# Reading an Acidic Helix: A Nanobody on a NifU N-Terminal Domain

The most distinctive feature of this site is a glutamate near the end of a target helix, with a valine beside it and a glycine-containing loop just beyond. It offers a binder negative charge, a greasy patch and exposed backbone within a short span. The target is the NifU N-terminal domain-containing protein from a Planctomycetota bacterium, a NIF system protein of iron-sulfur cluster assembly. The binder is a nanobody, which meets it through three loops, CDR1 to CDR3.

Target sequence: MSILDEHFRNPSNAGVLEDADLRVEVENPVCGDLLRLFIARDEEGLVRDARFQVYGCPAAIGVGSLLTEVVSGKSREEVRELDREKIEAMIGGLPDDKEHAIVLAVDALKQVDGNW

Starting binder sequence: QVQLVESGGGLVQPGGSLRLSCAASGFNFDLFHMAWFRQAPGKEREGVSWLTHSGHRPTYVDSVKDRFTISRHNANNTVYLQMNMLKPEDTAIYYCAAKYLRNRGPGEEAYIYWGQGTQVTVSS

Predicted starting complex, target first:
């Protein structure tokens, strides 16, 4: 069972975060999958809490769940370091049919850094 | 294949310092909380210090608080335990352990990967 399948079947942190400091939304223009991330930071600038919403496929749901767990407790610089290569390594590589989920994850993290 | 390899143990006088290292391989270190446990002769193994996957939220058992510092360097897949003001009571085999960040539950039974341990002896 892949890490994305695990996250899809038992997602963490789905939903809205009302006290979020930062909200980003990204869409895959090919398939229309949509990912929202909601982040609240503590006074030290670390991610205190993260939530996600996805309108899309199981892989996108899996990525949203994975991202919220991975970013928890990280600084801005540590979130910025989560590039495509790191995300792929965490997932253990992907068949071509899940490429869109990785693109959503990377785009969401870029928006998080850009709007920090 | 998963490995956790501890190093840095040895014989030291009371009041001395040691720095333990634990090199991890074979799994994605970023997805794991890390901890140090120890087992003194004739005693049950006990948790010493815990650190979340991000490296920013350390916890310590009261007996080592303000003397030990846990840290991790995710780029090198390594967790450390700086042990200062060592006492004879700190004599034990020290183990590095890893818990998958989604695995819940208290205590050492939640830790799925374990090192072989490194001996720390504090003696005059």

Residues are numbered sequentially along each chain, not by an antibody scheme. Every structure and every binding effect described here was calculated; none was measured in a laboratory.

The glutamate is Glu69. In the starting model, the binder's Arg102 (CDR3) forms a salt bridge with it, while Leu101 packs against it. CDR1 lies near the target's Met90, and CDR2 follows the loop around Gly73.

## Met90 and the Glu69 helix

The first candidate carried N28D/Y100R/I112E. Together these mutations were predicted to weaken binding to the target greatly. Asn28 (CDR1) had packed on Met90, and Tyr100 (CDR3) had hydrogen-bonded to Glu6; Ile112 had no steady contact. The model found no reliable placement for the new side chains. A charge at position 28 probably suits greasy Met90 poorly, but the three effects cannot be separated. The starting design was retained.

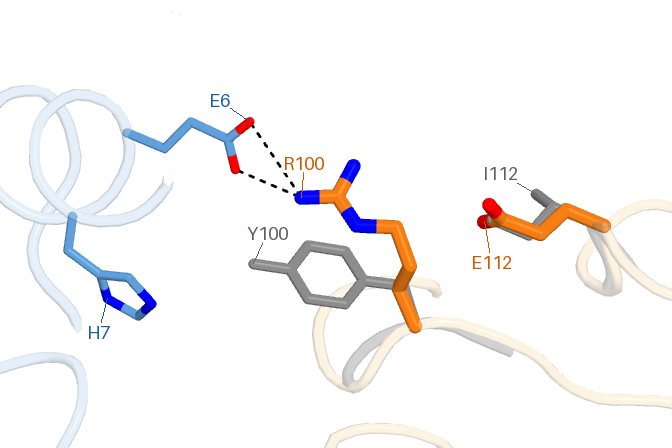
Y100R and I112E in the binder, shown with the target's Glu6 and His7; old side chains are gray, new ones orange and target residues blue. The close-ups each come from a single predicted structure, whose polar contacts are dashed; the text counts only contacts that most of the models share.

The next candidate changed one CDR3 residue, L101A. Predicted binding by this variant trailed that of the best design so far by a wide margin. Leu101 had packed on the target's Glu69, and with alanine the predicted complex lost its definition. The likely reason is size: alanine keeps little of leucine's contact surface. The mutation was dropped.

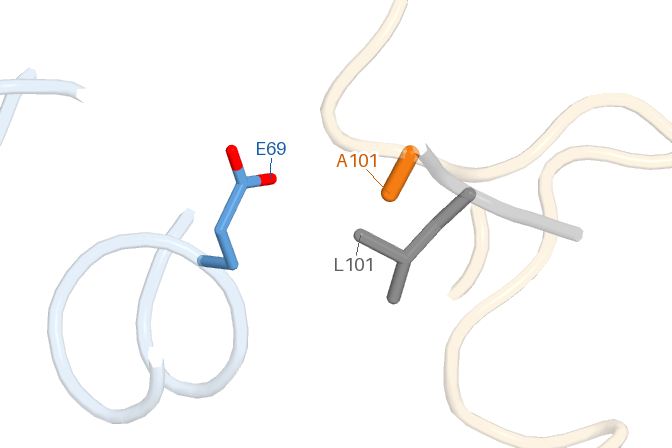
L101A in the binder, beside the target's Glu69.

N28I was then tested alone in CDR1. Computed scoring against the target placed it above the best design so far. Asn28 had touched Met90; Ile28 packed on both Ala89 and Met90, although His53 lost its packing on Ser72. A greasy side chain probably suits these two nonpolar neighbors better than a polar amide. N28I was carried forward.

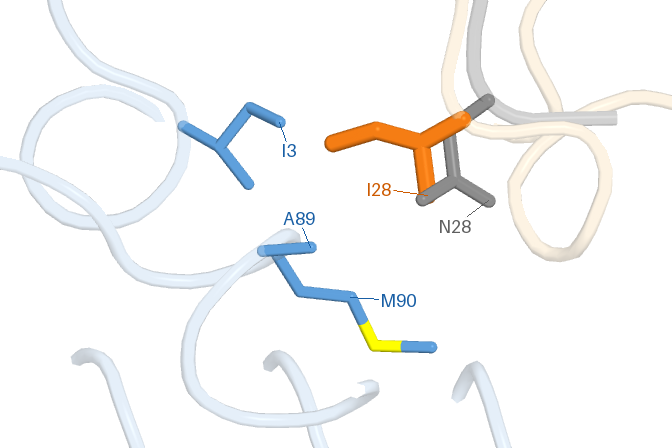
N28I in the binder, with the target's Ile3, Ala89 and Met90.

The following candidate combined L31F/S54Y/R104I. In terms of predicted binding, it was a large step backward from the best design so far. Leu31 (CDR1) had packed on Met90, Ser54 (CDR2) on Gly73, and Arg104 (CDR3) had only grazed Ser12. None of the replacements settled into a dependable position. Two bulky aromatic rings may have been hard to fit, though the set does not show which change did the harm. All three were discarded.

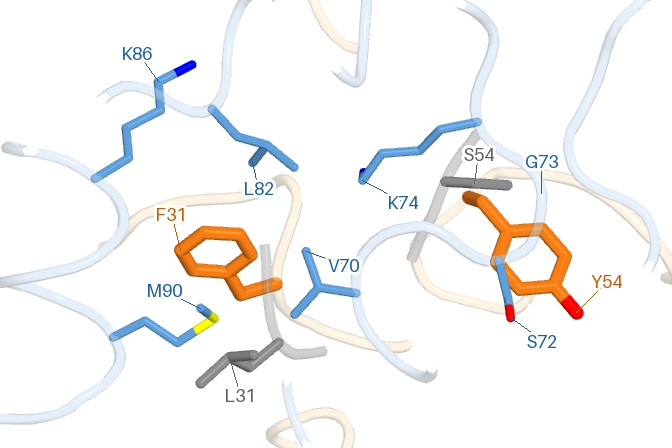
L31F and S54Y in the binder, with the target's Val70, Ser72, Gly73, Lys74, Leu82, Lys86 and Met90.

## The Gly73 loop and Glu6

Next came T52D/S54T/Y100R/P106D, two mutations in CDR2 and two in CDR3. The set was predicted to strengthen binding to the target. Thr54 packed on Lys74 as well as Gly73, and Arg100 replaced tyrosine's hydrogen bond to Glu6 with a salt bridge. Asp52 made slight contact with Gly73, while Asp106 touched nothing steadily. Leu101 gained Val70, but Asp30 lost its salt bridge with Lys86 and its packing on Met90, and His53 lost a hydrogen bond to the Glu69 backbone. Opposite charges at Arg100 and Glu6 offer a plausible reason, but the gain belongs to the group. All four were carried forward.

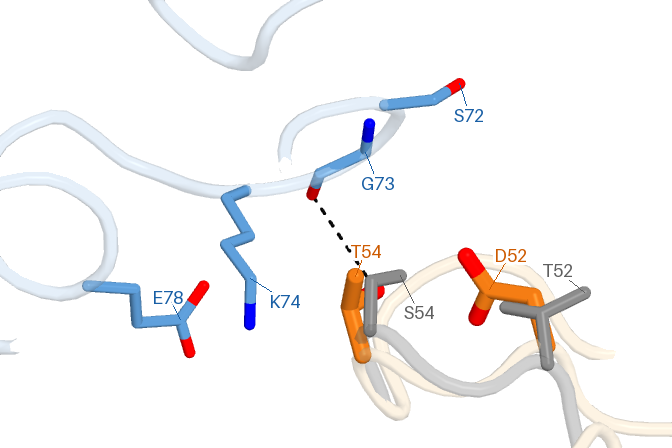
S54T and T52D in the binder, with the target's Ser72, Gly73, Lys74 and Glu78.

H53Y/R57D/L101F/R102N followed. Predicted binding by this variant fell far short of the best design so far. His53 had hydrogen-bonded to the backbone of Val70 and Ser72, Arg57 to Ser72, and Leu101 had packed on Glu69 and Val70. Arg102 had joined its Glu69 salt bridge to contacts with Glu6, His7, Asn10 and Ser12. The variant's own contacts could not be read with confidence. Loss of positive charge at 102 is a likely contributor, not an isolated cause. The mutations were rejected.

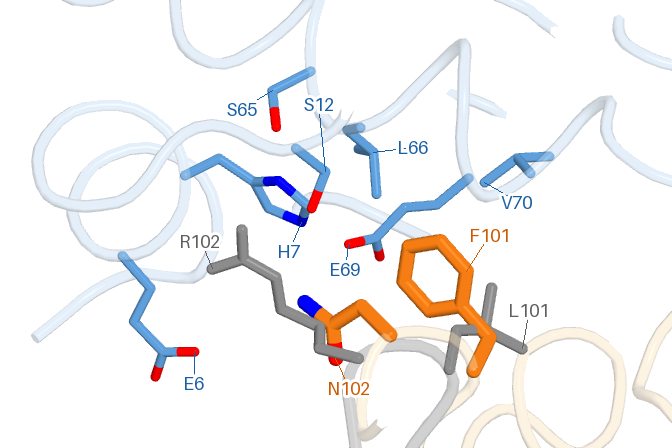
R102N and L101F in the binder, laid onto the earlier pose, with the target's Glu6, His7, Ser12, Ser65, Leu66, Glu69 and Val70.

R100L tested the Glu6 contact by itself. Computed scoring placed it below the best design so far, a plain loss rather than a collapse. Arg100's salt bridge with Glu6 disappeared, Leu100 found no steady partner, and Arg102 lost its packing on Glu69. Leucine has no charge to offer Glu6, which probably explains the decline. Arg100 was kept.

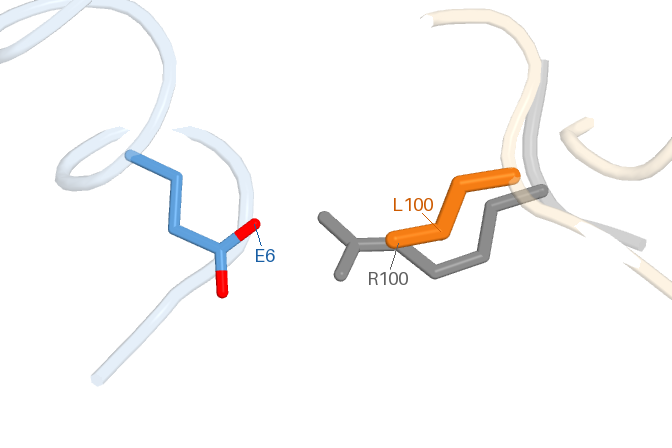
R100L in the binder, facing the target's Glu6.

The next candidate carried T54S/K99R/L101I/D106T. In terms of predicted binding, it was neither a gain nor a loss relative to the best design so far. Ser54 kept its packing on Gly73 and Lys74 and added a hydrogen bond to the Gly73 backbone. Ile101 kept Glu69 but lost Val70; positions 99 and 106 stayed without steady contacts. Asp30 regained Met90, and His53 regained contacts with Glu69 and Ser72. These gains may have offset the loss at Val70. The best design stayed unchanged.

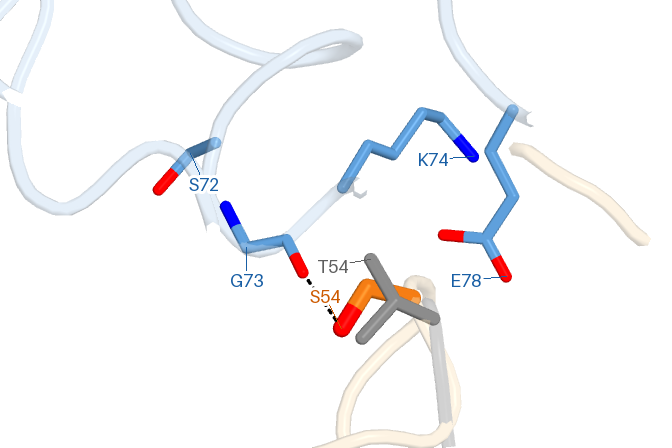
T54S in the binder, with the target's Ser72, Gly73, Lys74 and Glu78.

H53Y/T54N/R100I changed CDR2 and CDR3 together. The combination was predicted to weaken binding to the target severely. It replaced His53, with its hydrogen bonds to the Val70 and Ser72 backbone; Thr54, packed on Gly73 and Lys74; and Arg100, paired with Glu6. The new arrangement was too uncertain to interpret. Isoleucine cannot replace arginine's charge, a probable part of the loss, but the other two changes remain entangled with it. None was kept.

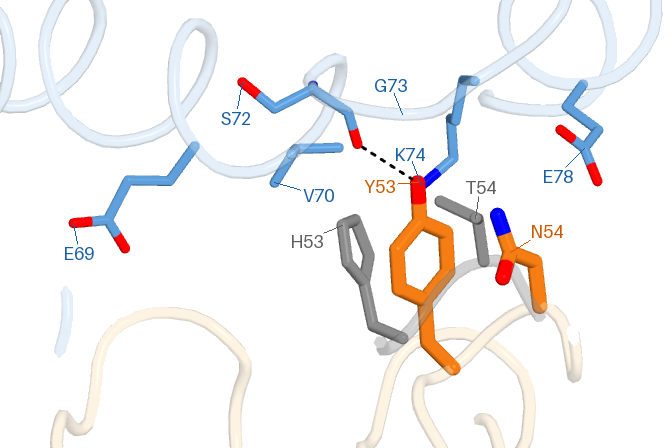
H53Y and T54N in the binder, with the target's Glu69, Val70, Ser72, Gly73, Lys74 and Glu78.

## The charged center of CDR3

D30N/L31R/R57S/R102G reached across all three loops. Predicted binding by this variant was far below that of the best design so far. Asp30 had only brushed Met90, but Leu31 packed on it; Arg57 hydrogen-bonded to Ser72, and Arg102 held Glu69. No trustworthy new contacts emerged. Glycine lacks a side chain to replace Arg102's interactions, a likely but unisolated cause. The earlier residues remained.

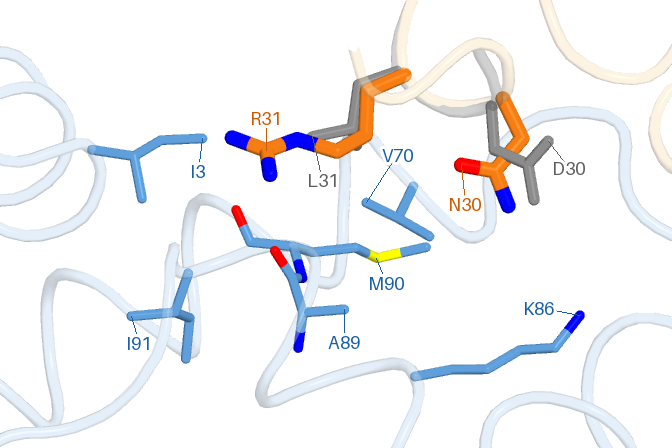
L31R and D30N in the binder, laid onto the earlier pose, with the target's Ile3, Val70, Lys86, Ala89, Met90 and Ile91.

R57S/R100M/L101R/R102N came next. Computed scoring placed the set far below the best design so far. It removed arginines that had contacted Ser72, Glu6 and Glu69, and exchanged Leu101, packed on Glu69 and Val70, for another arginine. The predicted interface could not be resolved. Moving a positive charge to 101 apparently did not compensate for the other losses, though no single mutation can be blamed. The set was abandoned.

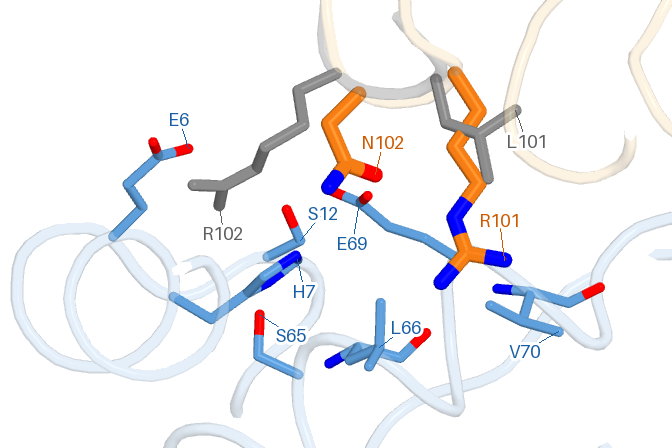
R102N and L101R in the binder, laid onto the earlier pose, with the target's Glu6, His7, Ser12, Ser65, Leu66, Glu69 and Val70.

L31N was a single CDR1 mutation. In terms of predicted binding, it was a large step backward from the best design so far. Leu31 had packed on Met90, and Asn31 still did. The listed contact therefore does not explain the size of the loss. Asparagine's polarity may make it a poorer partner for methionine. Leu31 was retained.

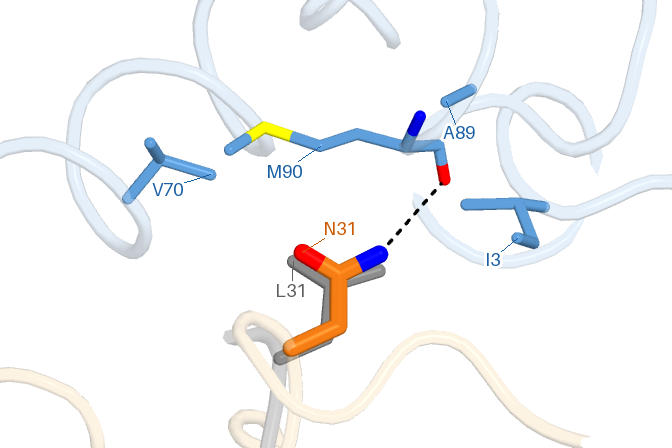
L31N in the binder, with the target's Ile3, Val70, Ala89 and Met90.

D52L/R100N/L101F/R102N then altered CDR2 and CDR3. Together they were predicted to weaken binding to the target greatly. Asp52 had made only slight contact with Gly73, whereas Arg100 and Arg102 had paired with Glu6 and Glu69, and Leu101 had packed on Glu69 and Val70. The replacements had no clear predicted footing. Losing two positive charges opposite two glutamates probably hurt, but the share of each change is unknown. The best design stood.

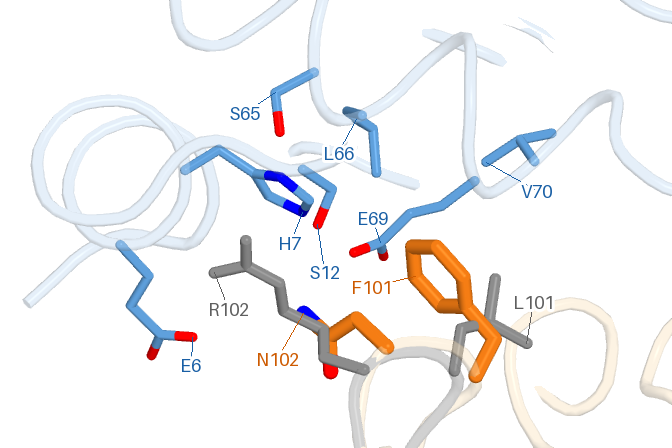
R102N and L101F in the binder, laid onto the earlier pose, with the target's Glu6, His7, Ser12, Ser65, Leu66, Glu69 and Val70.

I28Y/D52N/R102F was the next candidate. Its predicted binding trailed that of the best design so far by a wide margin. Ile28 had packed on Met90, Asp52 had lightly touched Gly73, and Arg102 had held its network around Glu69. The model gave no secure picture of the new side chains. Phenylalanine has bulk but no charge for Glu69, a plausible reason within an inseparable set. The changes were not kept.

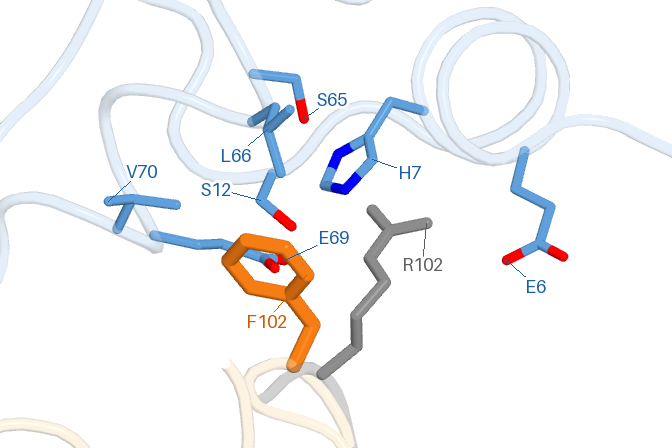
R102F in the binder, laid onto the earlier pose, with the target's Glu6, His7, Ser12, Ser65, Leu66, Glu69 and Val70.

## From Leu46 to Met90

D30E/H56N/R104K touched each loop once. Computed scoring placed the candidate above the best design so far. Glu30 packed on Met90, which Asp30 had only brushed. Asn56 kept His56's packing on Leu46 and hydrogen bond to Glu78, and added a hydrogen bond to the Gly73 backbone. Lys104 had no steady contact; His53 gained packing on Val70, and Arg57 on Gly73. Glutamate's extra length may help it reach Met90, but the improvement belongs to the set. All three were carried forward.

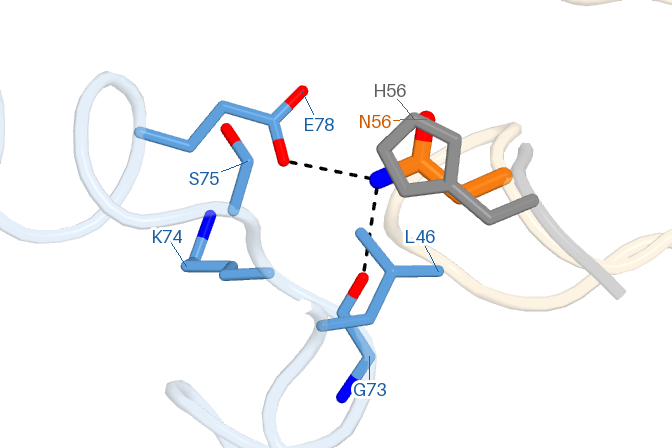
H56N in the binder, with the target's Leu46, Gly73, Lys74, Ser75 and Glu78.

L31F/D52E/R100H/L101F followed. In terms of predicted binding, it was a large step backward from the best design so far. Leu31 had packed on Met90, Leu101 on Glu69 and Val70, and Arg100 had paired with Glu6; Asp52 had only brushed Ser72 and Gly73. The new contacts remained undefined. Two larger, rigid aromatic rings in place of leucines may have fitted poorly, although the other changes confuse the case. The set was declined.

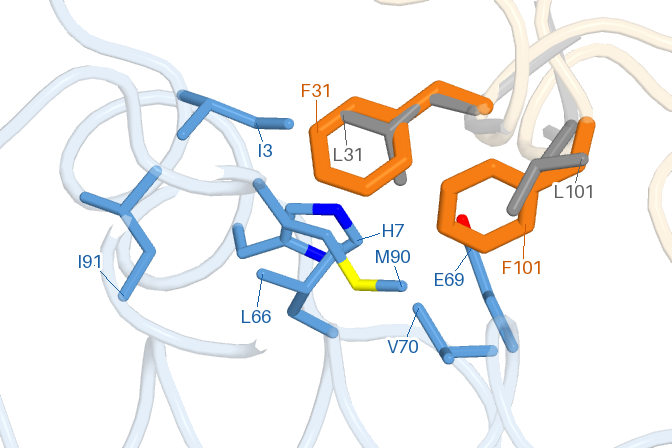
L31F and L101F in the binder, laid onto the earlier pose, with the target's Ile3, His7, Leu66, Glu69, Val70, Met90 and Ile91.

The last candidate was E30D/L31N/R57E. These mutations were predicted to weaken binding to the target greatly. Glu30 and Leu31 had both packed on Met90, while Arg57 had hydrogen-bonded to Ser72 and packed on Gly73. No convincing replacement contacts appeared. L31N had already been costly alone, so it probably contributed here, with the other two shares unresolved. The previous design remained.

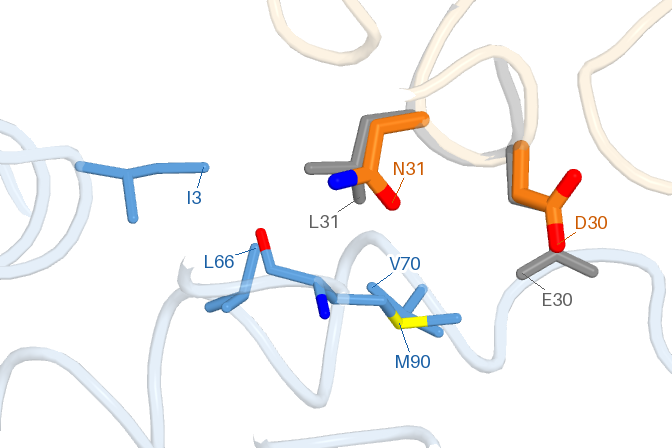
L31N and E30D in the binder, laid onto the earlier pose, with the target's Ile3, Leu66, Val70 and Met90.

The overall best was therefore the D30E/H56N/R104K candidate, which also carried N28I and T52D/S54T/Y100R/P106D. It was predicted to bind far better than the starting design, with a confidently modelled interface.

Final binder sequence: QVQLVESGGGLVQPGGSLRLSCAASGFIFELFHMAWFRQAPGKEREGVSWLDHTGNRPTYVDSVKDRFTISRHNANNTVYLQMNMLKPEDTAIYYCAAKRLRNKGDGEEAYIYWGQGTQVTVSS

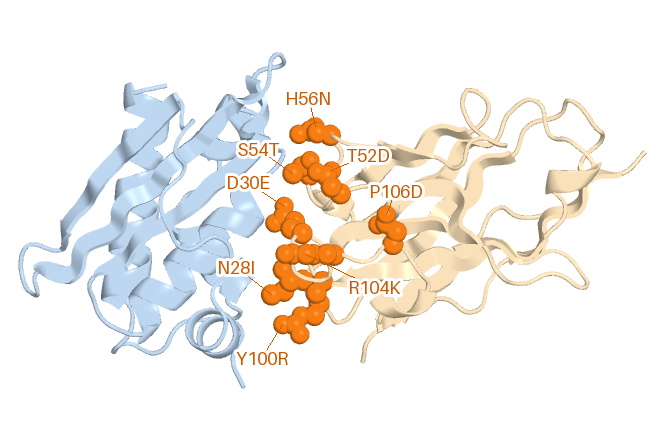
The whole final complex, with the target pale blue, the binder pale orange and side chains that differ from the start shown as orange spheres.

## What this target wants from a binder

The predictions favor a nonpolar CDR1 surface against Met90. Isoleucine at 28 has direct support from a single mutation, as does leucine over asparagine at 31. Glutamate at 30 belonged to a successful set, so its own value is less certain.

In CDR2, they favor compact side chains along the Gly73 loop: threonine or serine at 54, and asparagine at 56, though neither position was tested alone. His53 and Arg57 make useful modelled contacts with this stretch, and every set that replaced either one fared far worse.

In CDR3, arginine at 100 suits Glu6 better than leucine does. Leucine at 101 is clearly favored over alanine, while isoleucine was tolerated in a mixed set. Arg102 appears central, joining Glu69 to His7, Asn10 and Ser12; every set that removed it was predicted to lose heavily, though it was never tested alone.

The changes to avoid are shrinking Leu101, making position 31 polar and giving up the positive charge at 100. More cautiously, the predictions also disfavor aromatic replacements at 31 and 101, and any loss of arginine at 57 or 102.